Designing a minibinder against a trypanosome prolyl isomerase

The starting design was a helical minibinder of 71 residues, modelled with its second and third helices against a strand surface of a peptidyl-prolyl cis-trans isomerase from Trypanosoma brucei brucei. Nothing was measured: every structure and effect described here is a computational prediction.

Target: MKEEQNSCRAFLDMSIDDVLSGRLVFELFDDVVPQTVENFRALITGSCGIDTNTGVKLDYLGTQVHHVDHNNNIIVLGELDSFNLSSTGTPIADEGYRHRHTERGLLTMISEGPHTSGSVFGITLGPSPSLDFKQVVFGRAIDDLSLLEKLEAVPLDDVGRPVLPVTVSFCGALTGEKPPGRQQLLAAADDSASSEHVSCAGEE

Starting design: MSLSDEELERRLEEAEREVEHVSGRSREFLEEMIAFLYQYLEPYRANPGSRPLPPSFQERVEIVLRAVRSA

From helix 2, the binder's F29 lay on target L20 and G22, E32 paired with target R23, and F36 covered target F11, T45, F170, G172 and A173. Binder M33, I63 and V64 gathered around target F170. On helix 3, E59 formed a salt bridge with target K57, while R60 paired with target D59 and hydrogen-bonded to the backbone of target I44, T45 and C171. Each round changed the binder and was compared with the reference, the best design up to that point.

Round 1 made F36V, Y40S and N47S, and computed binding went down. In a shifted pose, the small valine reached only target F11 and L174, abandoning most of the surface the phenyl ring had covered. Binder positions 40 and 47 had contributed little, so the lost ring was the likeliest cause. The starting design remained the reference.

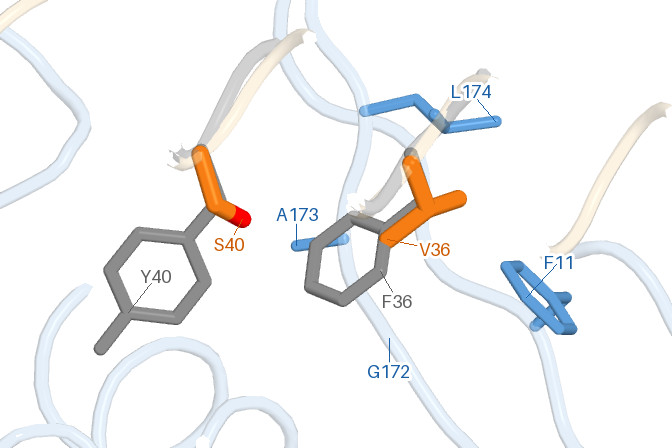
F36V and Y40S near target F11, G172, A173 and L174, with old side chains gray, new ones orange and target residues blue. Dashes in these pictures mark polar contacts in a single prediction; a bond that most other predictions lack is treated as absent in the text.

Round 2 combined E32N, F36Q and L37F, which lowered computed binding. The binder adopted a different pose in which none of the new side chains held a steady contact. Giving up both the charge facing target R23 and the ring facing target F11 probably removed too much support, and the changes were discarded.

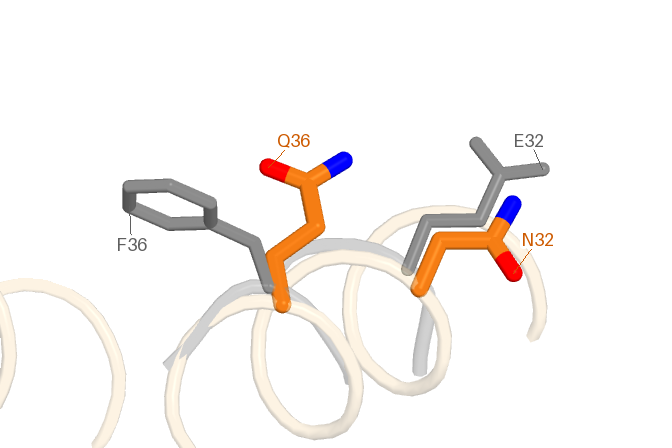
F36Q and E32N, with the old binder laid onto the new pose and no target residue close enough to draw.

With F36H, G49V and R51A in round 3, computed binding fell sharply, and the model could not place the binder reliably. The two loop positions had made no lasting contact. Histidine is smaller and more polar than phenylalanine and may have suited the patch at target F11 poorly, though replacing a loop glycine could also have mattered.

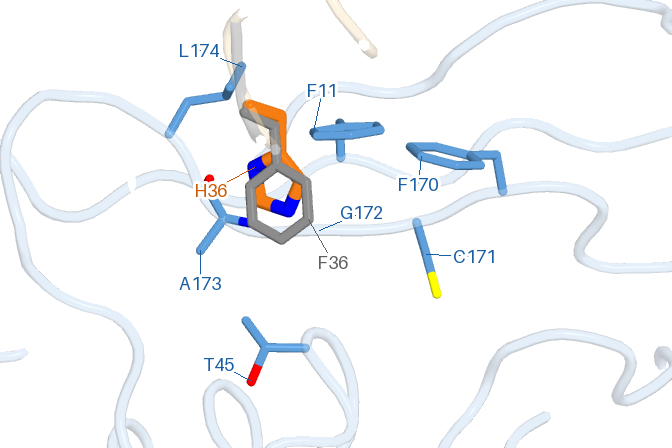
F36H laid onto the earlier pose, beside target F11, T45, F170 and G172.

Round 4 tried F29L, P43E and E59R, and computed binding dropped steeply. No dependable pose emerged. Binder E59 had paired with target K57, so arginine would have turned an attraction into a repulsion, although the ring lost from above target L20 and G22 could have shared the blame.

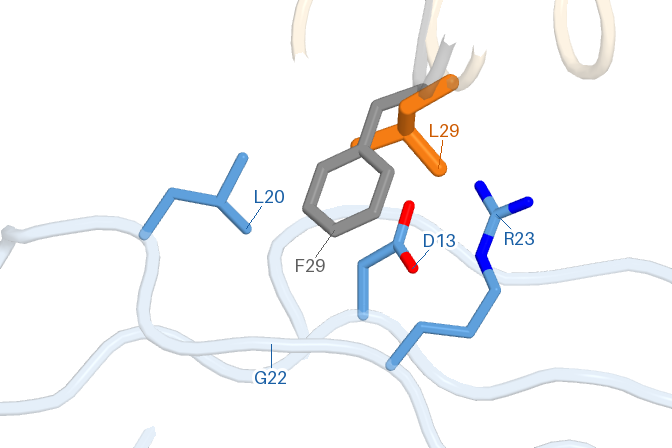
F29L laid onto the earlier pose, beside target D13, L20, G22 and R23.

Round 5 brought S50D, R51K and S56P, leaving computed binding about level. Binder positions 50 and 51 stayed clear of the target. Proline still rested on target G46 but could not donate the serine's hydrogen bond to it, and as the pose shifted, binder F29 gained a backbone hydrogen bond with target R23. The two may have offset each other, and the reference stood.

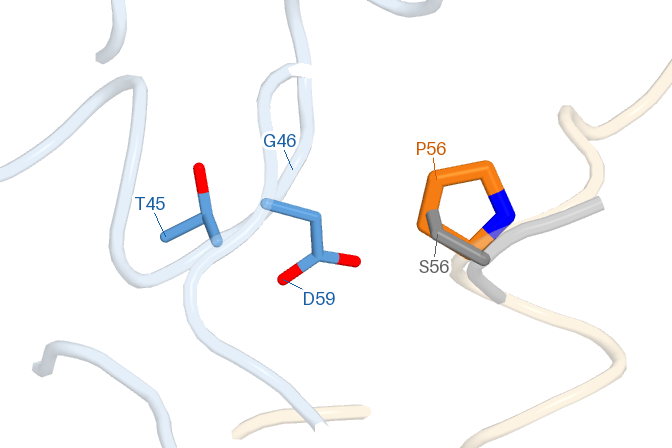
S56P near target T45, G46 and D59, with the old binder laid onto the new pose.

In round 6, F29I, F36Y and V64M raised computed binding by a large margin. The branched isoleucine kept target L20 and G22 and added D13 and R23. Tyrosine preserved an aromatic ring on target F11, F170 and G172, and methionine stayed on F170. The pose shifted, bringing binder L30 onto target L20 and binder M33 onto target D13 and L20, while binder S56 left target G46. Broader packing around L20 plausibly helped, but no single change could be credited. All three were carried forward in the new reference.

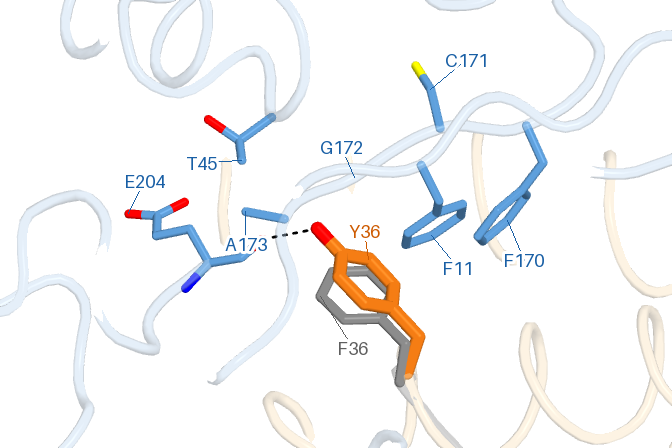
F36Y near target F11, T45, F170 and G172, with the old binder laid onto the new pose.

Round 7 introduced L37F, E42G and E59V, and computed binding went far down, with no trustworthy pose. In the reference, these positions had touched target F170, L186 and K57, respectively. Valine could not maintain the salt bridge to K57, and glycine may have loosened helix 2.

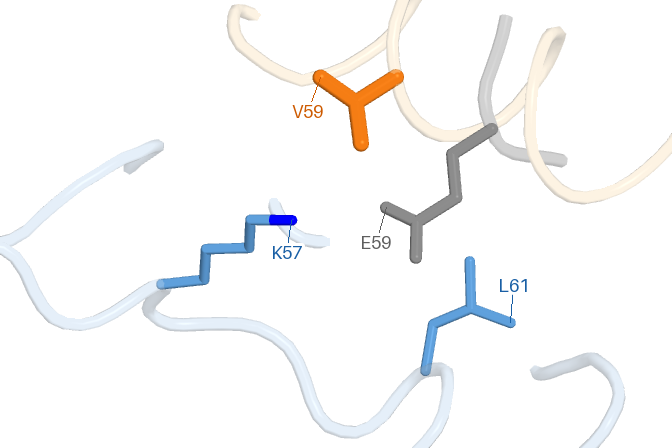
E59V beside target K57 and L61.

E16L, A35V and S50E, in round 8, cut computed binding heavily. The pose shifted, with the new leucine meeting target L185 and L186 and the valine meeting target P180 and L185. Binder R51 lost target S192. Added hydrophobic contact near the target's C-terminal end thus brought no net benefit, and the contacts did not explain so large a decline.

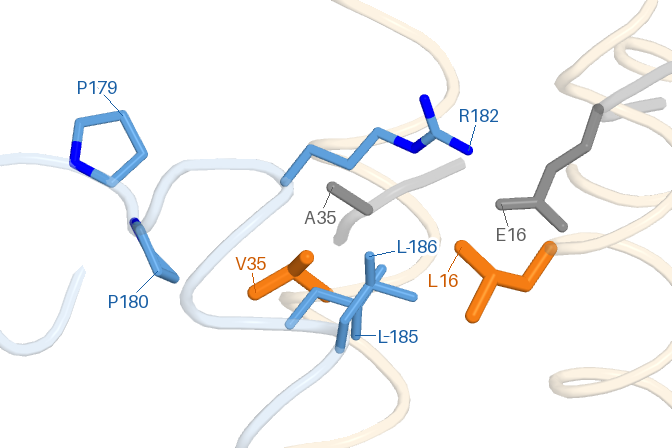
A35V and E16L near target P179, P180, R182, L185 and L186.

Round 9 made Q39M, Y40L and E59S, and computed binding again fell a long way. The binder's placement became uncertain. Binder Q39 had rested on target L185 and Y40 had no stable partner, while the short, neutral serine removed the charge facing target K57, a plausible source of the loss.

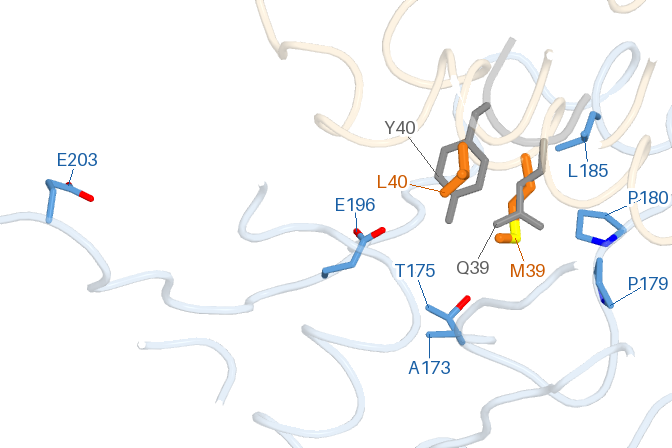
Q39M and Y40L near target A173, T175, P179, P180 and L185.

Round 10 joined E13L and L30A to E59S, producing another large drop in computed binding and no reliable pose. Besides forfeiting the salt bridge to target K57, the variant shortened the binder leucine that had covered target L20. The shared E59S made it a suspect in both rounds without isolating it.

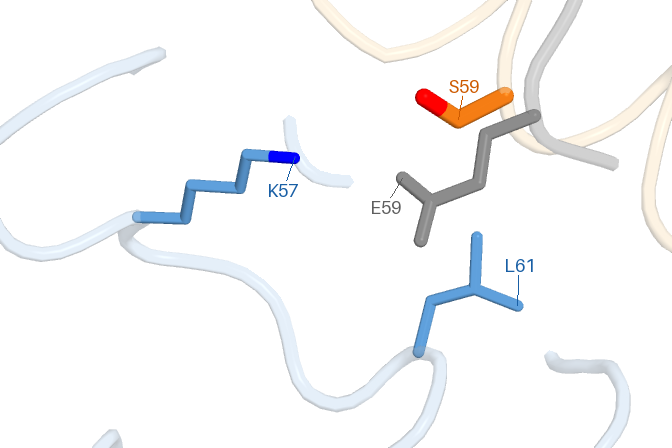
E59S beside target K57 and L61.

After Y36F, Y38W and I63T in round 11, computed binding was much lower. The binder sat in a different pose, with position 36 off target F11, F170 and G172 and position 63 off target L61. Phenylalanine had occupied that patch in the starting design, so the missing hydroxyl was not an obvious explanation. The bulky tryptophan or the threonine, a poor helix former, may have disturbed the binder.

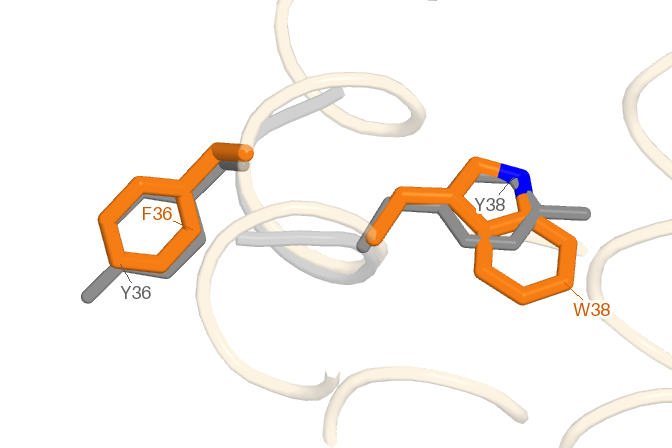
Y36F and Y38W, with the old binder laid onto the new pose and no target residue within drawing range.

Round 12 tested E32R, Y36L and N47S, and computed binding went down markedly. The model settled on no credible pose. Arginine put a positive charge where the glutamate had paired with target R23, and leucine removed the ring over target F11. Either could account for the result.

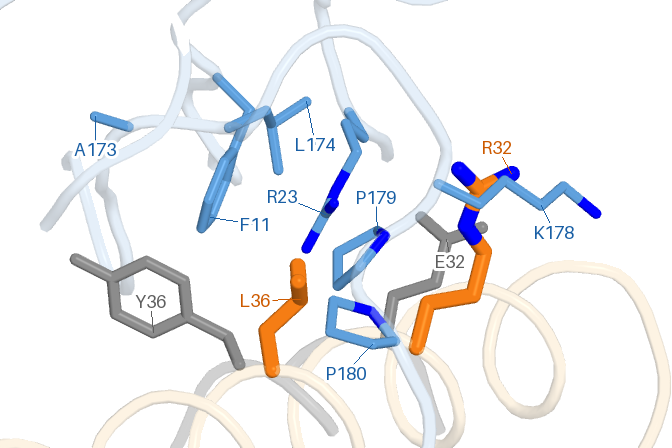
Y36L and E32R laid onto the earlier pose, near target F11, R23, A173 and L174.

In round 13, E16D, R25K and P54Q reduced computed binding substantially. The aspartate gained a salt bridge with target R182, the glutamine settled on target T45, and the lysine only grazed the target. As the pose shifted, binder I29 lost target R23 and binder E59 approached the like-charged target D59. These costs may have outweighed the gains, but the contacts gave no clear answer.

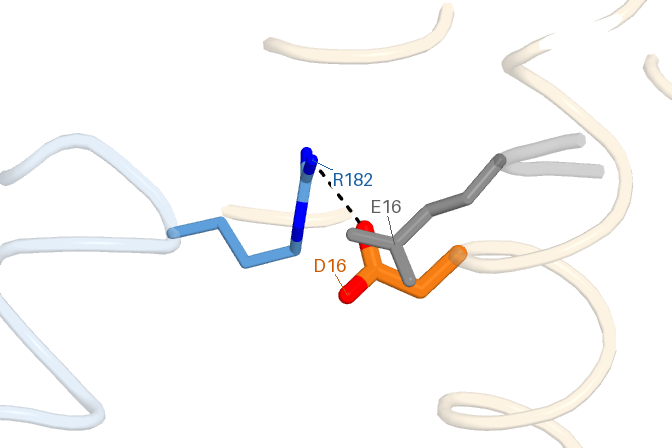
E16D beside target R182.

Round 14 applied P43F, R51N and E59Y, and computed binding declined steeply, leaving the pose unresolved. Binder P43 had only brushed target L185, and R51 had lain on target S192 and A193. Tyrosine offered no negative charge to target K57, consistent with the earlier losses involving this position.

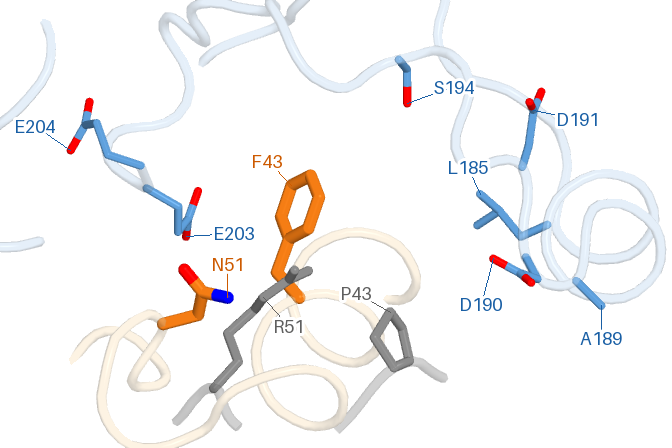
R51N and P43F near target L185, A189, D190, D191 and S194.

Round 15 made M33Y, A35R and E59D, and computed binding went down by a wide margin. The aspartate kept the salt bridge to target K57 but lost target L61, and the arginine found no partner. Tyrosine 33 traded target D13 and L20 for F11 while keeping F170. In the shifted pose, binder Y36 came off target F170, and binder I29 and E32 lost packing against target R23, suggesting that the extra ring crowded helix 2 out of position.

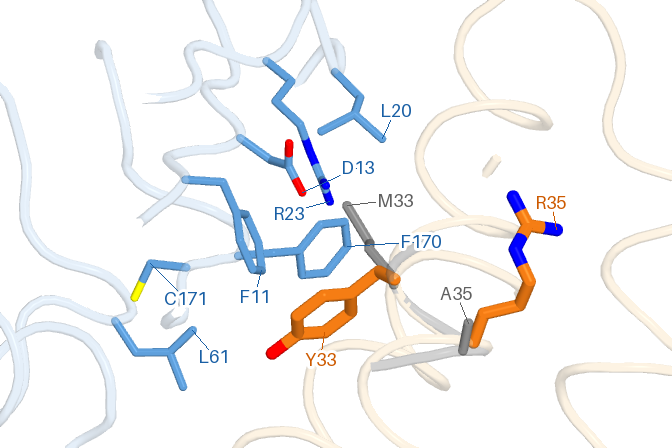
M33Y and A35R near target F11, D13, L20, R23 and F170.

With S26A, M33Q and I63A in round 16, computed binding went up. Glutamine stayed against target F170 and hydrogen-bonded to target D13, which methionine had merely packed against. Alanine 26, like the serine, skimmed target L20, and alanine 63 gave up most contact with target L61. Binder S56 gained a hydrogen bond to the backbone of target T45, while binder R51 left target S192 and binder E59 neared target D59. A polar partner for D13 was a plausible benefit, though it was not tested alone. All three changes were kept.

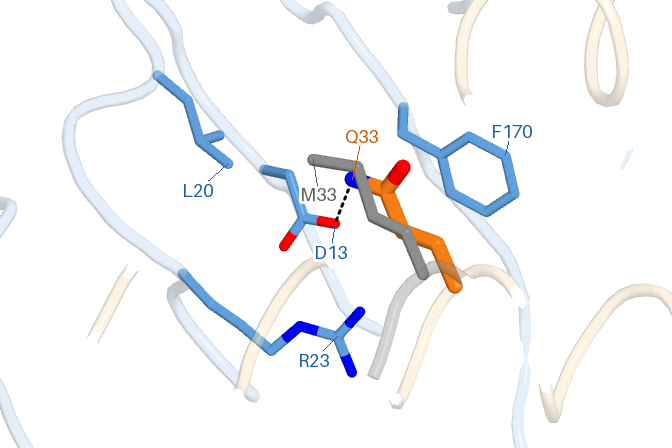
M33Q beside target D13, L20, R23 and F170.

That design was the best overall, carrying S26A, F29I, M33Q, F36Y, I63A and V64M. Its computed binding was far above the start's, and its interface was predicted with confidence.

Final design: MSLSDEELERRLEEAEREVEHVSGRAREILEEQIAYLYQYLEPYRANPGSRPLPPSFQERVEAMLRAVRSA

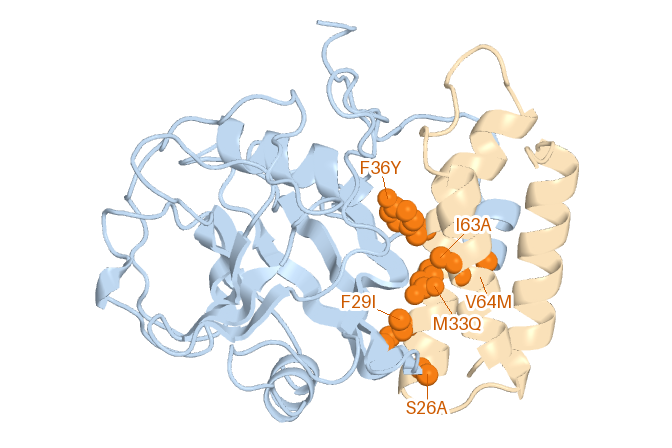
The final complex, with the target pale blue, the binder pale orange and side chains differing from the start as orange spheres.

On this target, the predictions favored hydrophobic cover with well-matched polar partners around it. They favored an aromatic ring at binder position 36 over target F11, F170 and G172, aliphatic side chains at 29 and 30 over target L20, and L37 and M64 against target F170. Glutamine at binder position 33 could serve both target D13 and F170, and alanine sufficed at 63. Binder glutamates at 32 and 59 matched target R23 and K57. Binder R60, never varied, paired with target D59 and bonded to the backbone of target I44 and C171. In the final model, binder E9, E13, E16 and Y38 also engaged target R182.

Since changes always came in groups, the cautions remained inferences. The predictions went against every variant that replaced binder E32 or E59, even with aspartate at 59, and against valine, leucine, glutamine or histidine at 36. They also disfavored the variants with a ring at 33 or 37, or with added hydrophobic contact on target L185 and L186.